Biochemist: We have a nanobody against a glutaredoxin from Saprolegniaceae.

Target: MSVYQRIQREIDTHTVMLYIKGTREAPEAGFSSQVVAVFRTLDVDFGVANLLECAELRQAIKDFSNWPTIPQIFIRGKFLGGSDTLLEMYKSGELERILGLSP

Starting nanobody: QVQLVESGGGLVQAGGSLRLSCAASGSISSISTVGWYRQAPGKERELVAAIAIISGSTYYADSVKGRFTISRDNAKNTVYLQMNSLKPEDTAVYYCAASVGRYGTKYWGQGTQVTVSS

Predicted structure:
């Protein structure tokens, strides 16, 4: 399986898919931990790929998304943004809207 | 299939401005990011600016921060690169690229030449 096939499978099988430094249980302090904390607070299921485990994946996700920084957040197979974007959308209520958490 | 057409390139004096356009057509709902790349003769192609379509978030390379602005017009399915305070070092062919969520597939425009004379 190519690294791009892996990324595609991951973003297709998780409504929220995160490409971060560290694990779901122990995200690296800073931007990665902030991203995980948002989705834990919302009680939303999410996938995690730990970019510290695989340099090929770390480079590939940047090429895949046209976005050169980490973390990267995908929702329903589409690139959303990085940590700054996520936090702004969370504070404004827009993240909950696009996730369908607002009846 | 996505088609991208760049326009707006040309010859400009240093300190001048240009606005590049990247018009998208076809299966455009699948586009998640649009990036502007440039390639000078003998250099590798580099990403200079990107926009995430859903969120509107932008990225800029350090070499263009404060001078270039990426924006979008969703009604026209067009992404713009406003380039101000142009320098001879900005001389390159500028390409737009659209990422779709299909195994890293990108669609590229034909490129538009930007030439900045001193």
């Amino acid at each position: 399986m190519s690294v791009y096939q892996r990324i595609q499978r991951e973003i297709d099988t998780h409504t929220v898919m995160l490409y971060i430094k560290g694990t779901r249980e122990a995200p690296e302090a800073g931007f990665s931990s902030q991203v995980v904390a948002v989705f834990r607070t919302l009680d939303v299921d999410f996938g995690v790929a730990n970019l510290l485990e695989c340099a090929e994946l770390r480079q590939a996700i940047k090429d895949f998304s046209n976005w050169p920084t980490i973390p990267q957040i995908f929702i329903r197979g589409k690139f959303l943004g990085g940590s700054d974007t996520l936090l702004e959308m969370y504070k404004s209520g827009e993240l909950e809207r696009i996730l369908g958490l607002s009846p | 299939q996505v088609q991208l057409v760049e326009s707006g390139g040309g010859l400009v004096q240093a300190g001048g401005s240009l606005r590049l356009s990247c018009a998208a057509s076809g299966s455009i709902s699948s586009i998640s990011t649009v990036g502007w790349y440039r390639q000078a003769p003998g250099k590798e192609r580099e990403l200079v600016a990107a926009i995430a379509i859903i969120s509107g978030s932008t990225y800029y390379a350090d070499s263009v921060k404060g001078r270039f602005t990426i924006s979008r017009d969703n009604a026209k399915n067009t992404v713009y690169l406003q380039m101000n305070s142009l320098k001879p070092e900005d001389t390159a062919v500028y390409y737009c690229a659209a990422s779709v969520g299909r195994y890293g597939t990108k669609y590229w425009g034909q490129g538009t030449q930007v030439t900045v004379s001193s």

How does it sit?

Structural biologist: CDR2 lies against target Trp67, Pro68 and the Lys78 to Leu80 strand. CDR1, CDR3 and framework Tyr37 converge on target Asn66, and CDR3 also reaches Gln5 and Gln8. Numbering is sequential, without an antibody scheme. Every structure, gain, loss and tie here is computed rather than measured.

Biochemist: The first round mutates the nanobody's CDR2: histidine in place of Ser55 and leucine in place of Tyr59.

Structural biologist: Predicted binding is reduced. His55 reaches target Thr85, Glu88 and Met89 but gives up serine's hydrogen bond to the Leu80 backbone, a possible cost. Leu59 still touches target Trp67 and Pro68, adding Thr69.

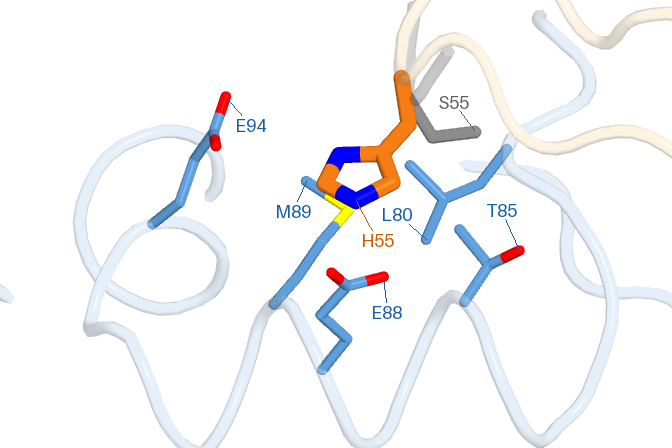
Histidine in place of Ser55 near target Leu80 and Glu88, with the old side chain gray, the new orange and target residues blue. Each close-up shows one of several predicted models, with close polar atoms joined by dashes; the discussion ignores those that don't recur across predictions.

Biochemist: What about asparagine in place of Ser32, valine in place of Thr33, leucine in place of Ile54 and asparagine in place of Ser99?

Structural biologist: Predicted binding is improved, making this the current lead. In CDR1, Asn32 now packs against target Phe79, while Val33 sheds threonine's hydrogen bonds but still touches Asn66 and Phe79. Leu54 shifts from target Lys78 to Leu80. Asn99 keeps the bond to the target's Phe64 backbone and adds Ser65. Better nonpolar packing may contribute, though no mutation is isolated.

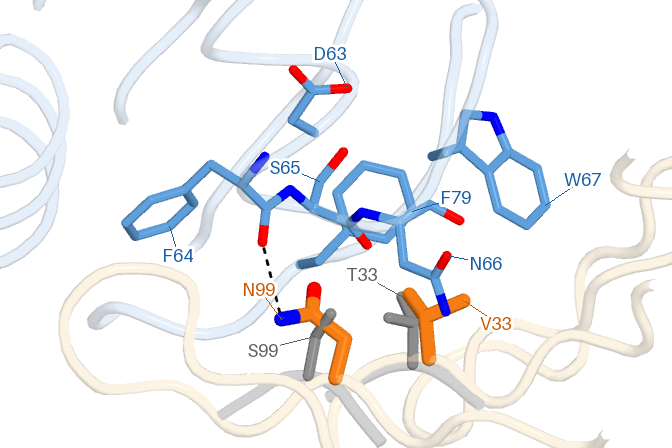
Valine at 33 and asparagine at 99 beside target Phe64, Asn66 and Phe79.

Biochemist: Next, valine in place of Ala52, serine in place of Asn99, asparagine in place of Gly101 and phenylalanine in place of Lys106?

Structural biologist: The set is predicted to be very harmful. Val52 touches more of the target, but Ser99 switches backbone partners from target Phe64 to Ser65, and residue 101 leaves Gln8 for Gly77. Phe106 cannot hydrogen-bond to target Asn66. CDR3 may be displaced.

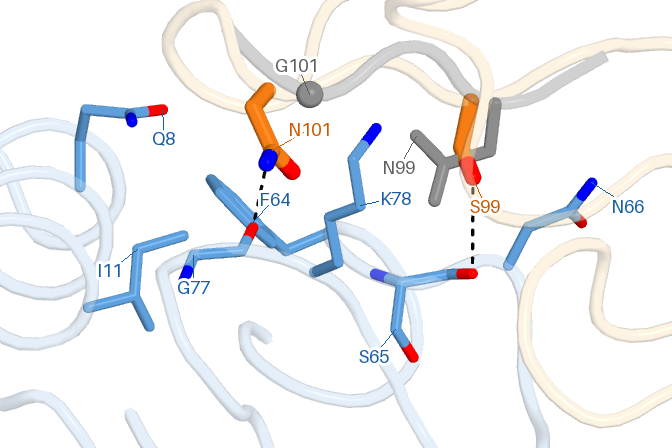
Serine at 99 and asparagine at 101 near target Gln8, Ser65 and Gly77.

Biochemist: Methionine in place of Ser57, leucine in place of Tyr59 and serine in place of Lys106?

Structural biologist: Predicted binding is sharply reduced, with no reliable pose to explain why. In the current lead, these positions meet target Thr85, Trp67 to Thr69, and Asn66, respectively.

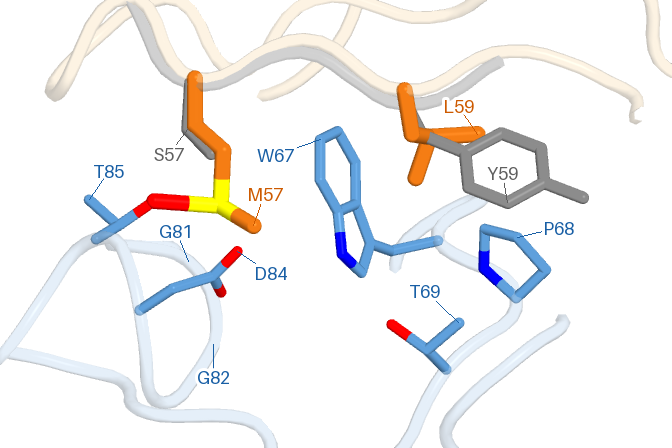
Methionine at 57 and leucine at 59 near target Trp67 and Thr85.

Biochemist: Leucine in place of Ile51 and lysine in place of Arg102?

Structural biologist: These are predicted to be harmless, leaving the current lead in place. Residue 51 only grazes target Trp67 either way. Lys102 loses arginine's salt bridge to target Asp12 and its packing on Gln8, suggesting both are dispensable.

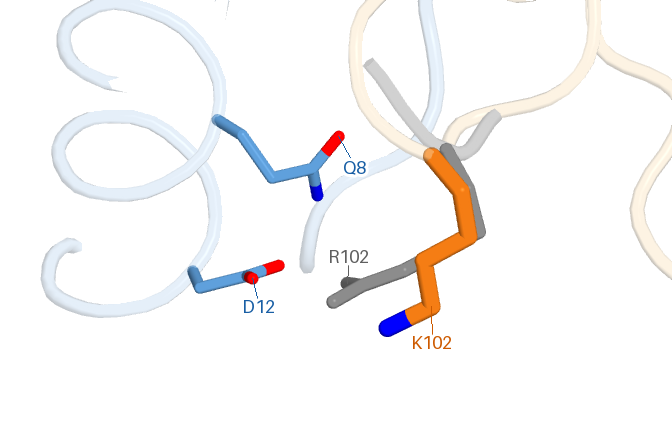
Lysine in place of Arg102 near target Gln8 and Asp12.

Biochemist: Glutamate in place of Gly35 and isoleucine in place of Leu54?

Structural biologist: Predicted binding is greatly reduced, and the pose becomes uncertain. Ile54 was accommodated in the starting design, so suspicion falls on glutamate, which adds bulk and charge where glycine skims target Asn66.

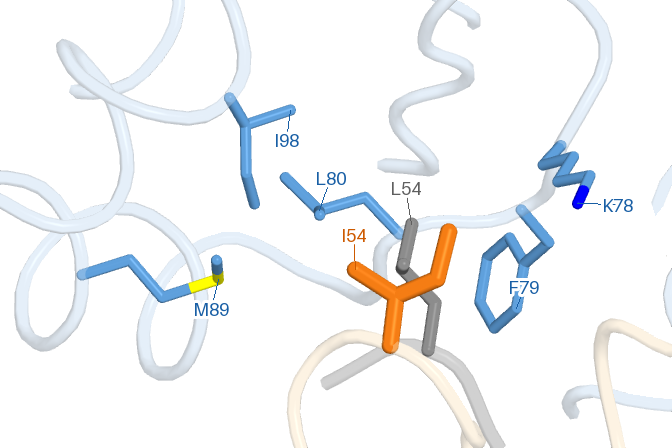
Isoleucine in place of Leu54 near target Lys78 and Leu80.

Biochemist: Histidine in place of Asn32 and aspartate in place of Ala52?

Structural biologist: The pair is predicted to be severely harmful, and no convincing complex emerges. Both original residues rest on target Phe79, where burying aspartate's charge could be costly.

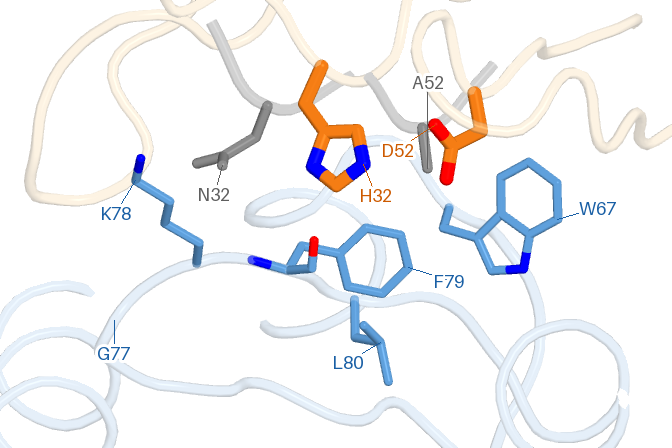
Histidine at 32 and aspartate at 52 around target Phe79.

Biochemist: Tyrosine in place of Ala50, serine in place of Ala52 and lysine in place of Tyr103?

Structural biologist: Predicted binding is much reduced, without a dependable pose. The alanines sit against target Trp67 and Phe79, and Tyr103 against Gln5 and Gln8. Crowding or lost packing could be responsible.

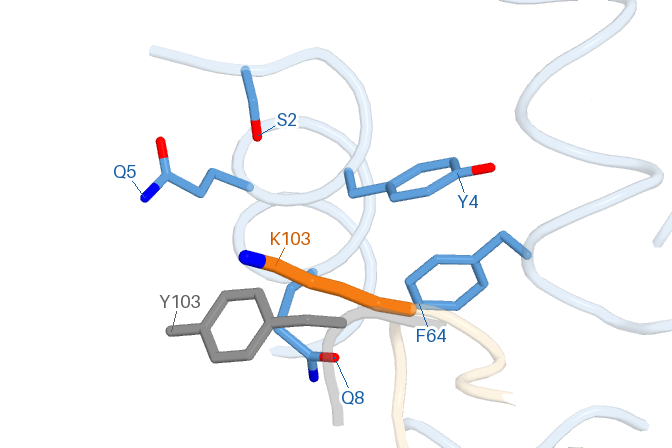
Lysine in place of Tyr103 near target Gln5 and Gln8, with the variant laid onto the earlier design's pose.

Biochemist: Glycine in place of Ser57 and leucine in place of Lys106?

Structural biologist: Predicted binding is improved, and both carry forward. Gly57 gives up the hydrogen bond to target Thr85, and Leu106 retains only packing on Asn66. The nanobody's Gly101 also loses its bond to target Gln8. These contacts don't explain the gain.

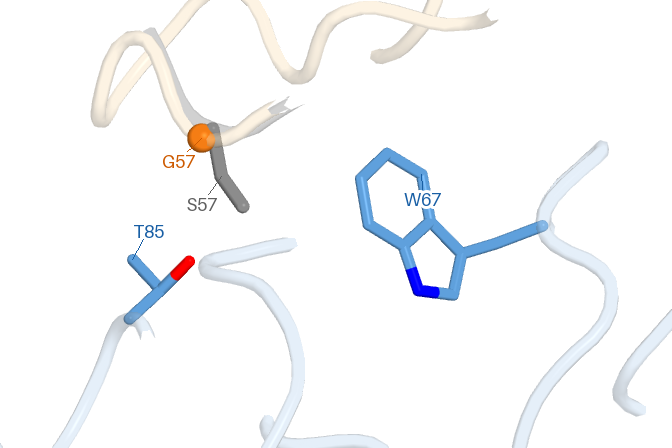
Glycine in place of Ser57 near target Trp67 and Thr85.

Biochemist: Isoleucine in place of Asn32, valine in place of Ala50, glycine in place of Ser55 and glutamate in place of Gly104?

Structural biologist: Together they are predicted to be very harmful, leaving no trustworthy pose. Glycine removes the hydroxyl beside the target's Leu80 backbone, while the others add bulk near Phe79, Trp67 and Phe64. Any could matter.

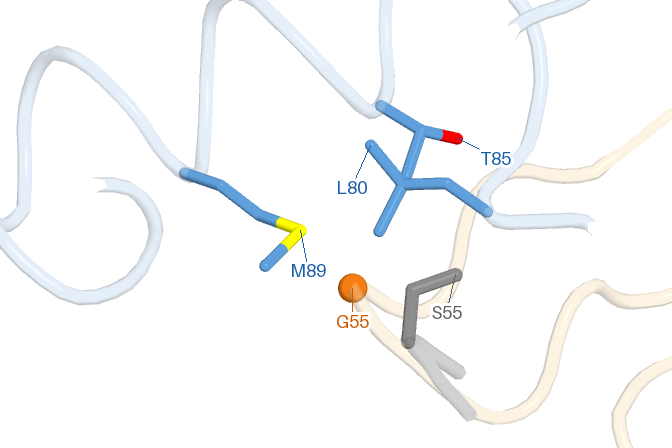
Glycine in place of Ser55 near target Leu80 and Met89.

Biochemist: Alanine in place of Ile51 and valine in place of Tyr59?

Structural biologist: Predicted binding is strongly reduced, although Asn32 gains a hydrogen bond to target Lys78. Val59 keeps target Trp67 and Pro68 but loses Thr69. Residue 51 remains peripheral, though shrinking it might loosen CDR2 internally.

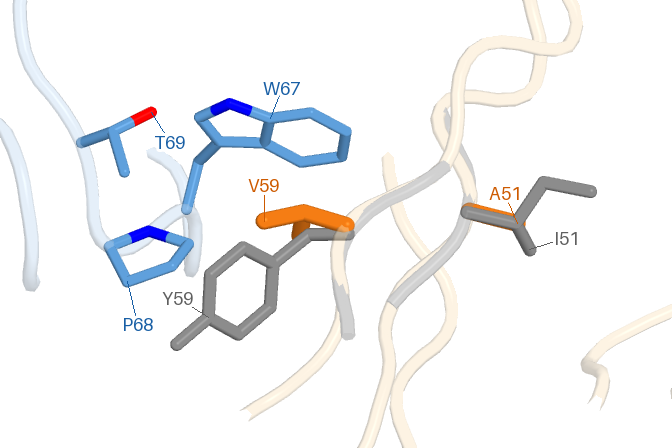
Valine at 59 and alanine at 51 near target Trp67, Pro68 and Thr69.

Biochemist: Threonine in place of Ile53, isoleucine in place of Arg102 and threonine in place of Leu106?

Structural biologist: This combination is predicted to be helpful and becomes the current lead. Thr106 restores a hydrogen bond to target Asn66, a plausible benefit, although Val33 and Tyr37 lose their contacts there. Asn32 bonds to target Lys78. Ile102 drops the salt bridge to target Asp12, and residue 53 still has no steady partner.

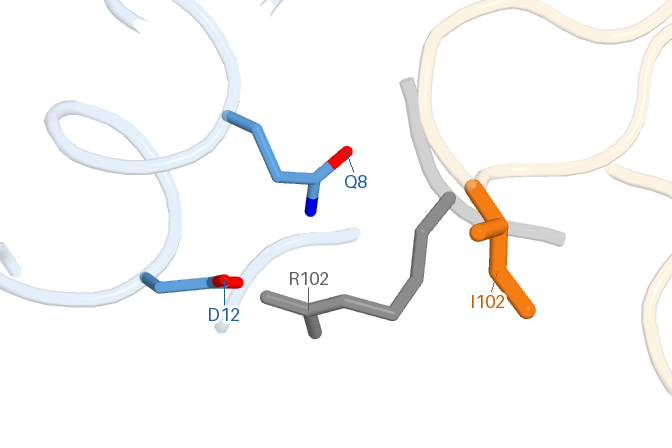
Isoleucine in place of Arg102 near target Gln8 and Asp12.

Biochemist: Tyrosine in place of Ala50, tyrosine in place of Leu54, serine in place of Gly57 and serine in place of Asn99?

Structural biologist: Predicted binding is drastically reduced, and no pose is credible. Both serines appeared in the starting design, so the rings, perhaps crowding target Trp67 and Leu80, are likelier causes.

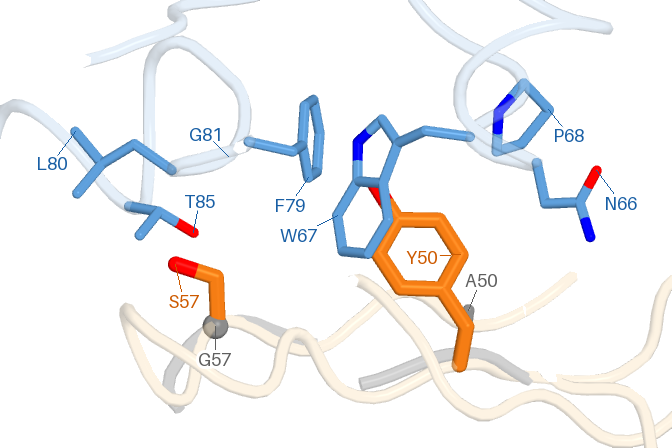
Tyrosine at 50 and serine at 57 near target Trp67 and Thr85, with the variant laid onto the earlier design's pose.

Biochemist: Methionine in place of Ala50, serine in place of Gly57, asparagine in place of Thr58 and asparagine in place of Tyr59?

Structural biologist: They are predicted to be highly harmful, with the placement unresolved. All these positions border target Trp67. Methionine may not fit, and asparagine lacks the ring that covers target Pro68.

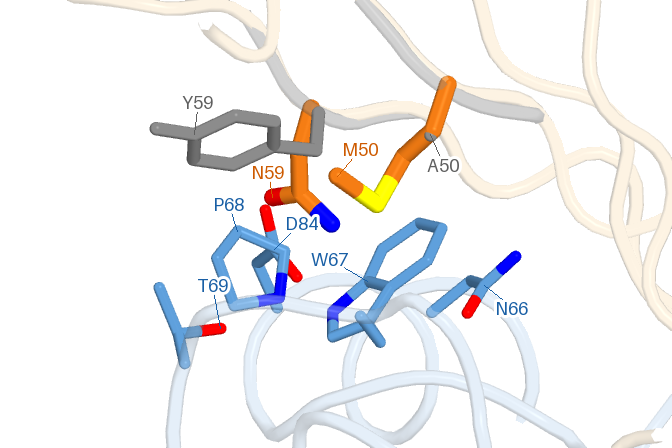
Asparagine at 59 and methionine at 50 near target Trp67 and Pro68, with the variant laid onto the earlier design's pose.

Biochemist: Valine in place of Gly104 and asparagine in place of Thr106?

Structural biologist: Predicted binding is greatly reduced. Asn106 preserves the bond to target Asn66, and Val104 gains packing on Tyr4 and Phe64. However, neighboring Tyr103 loses its hold on target Gln5 and Gln8, suggesting valine disturbs the loop.

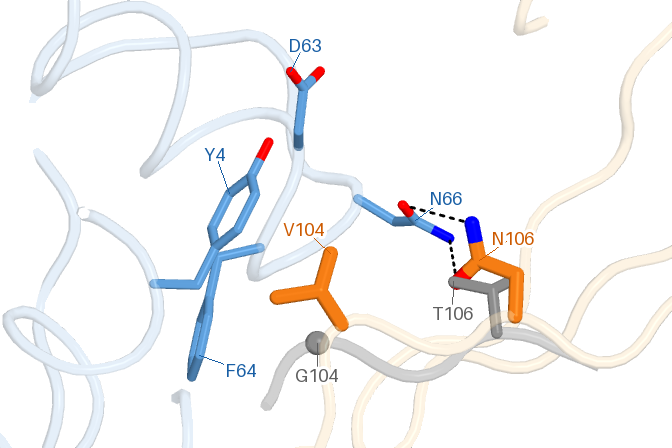
Valine at 104 and asparagine at 106 near target Tyr4, Phe64 and Asn66.

Biochemist: Threonine in place of Ser55 and aspartate in place of Gly101?

Structural biologist: The prediction is that these are very harmful. Thr55 keeps serine's contacts and adds target Thr85. Asp101 forms a salt bridge with target Lys78, while Asn32 loses its bond to that lysine. Aspartate may be pulling CDR3 out of position.

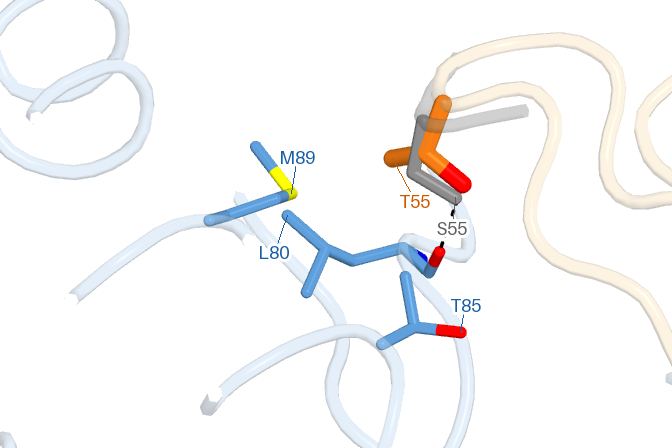
Threonine in place of Ser55 near target Leu80, Thr85 and Met89.

Biochemist: Which design comes out best?

Structural biologist: The one combining rounds two, nine and twelve. Its modelled interface is confident, and predicted binding is greatly improved over the start.

Final nanobody: QVQLVESGGGLVQAGGSLRLSCAASGSISSINVVGWYRQAPGKERELVAAIATLSGGTYYADSVKGRFTISRDNAKNTVYLQMNSLKPEDTAVYYCAANVGIYGTTYWGQGTQVTVSS

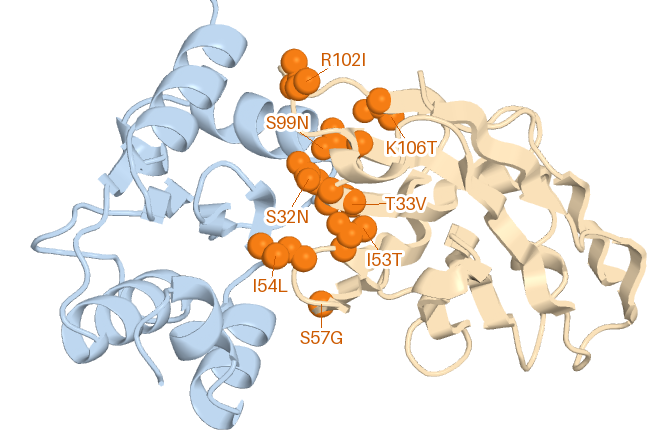
The final complex, target pale blue and nanobody pale orange, with side chains that differ from the start as orange spheres.

Biochemist: What does this target want from a binder?

Structural biologist: The predictions favor close nonpolar packing: Val33, Ala50 and Ala52 against target Trp67 and Phe79, Leu47 and Tyr59 over Pro68, and Leu54 on Leu80. Around that, they favor compact polar groups: Ser55 and Asn99 bonding to the target's Leu80 and Phe64 backbones, Asn32 to Lys78, and Thr106 to Asn66. Tyr103 holds target Gln5 and Gln8, while the salt bridge to Asp12 appears unnecessary.

Since mutations always came in groups, the cautions are inferences. The predictions argue against enlarging Ala50 or Ala52, shrinking Tyr59, or replacing Ser55, Gly101 or Gly104, even when the replacement makes new contacts.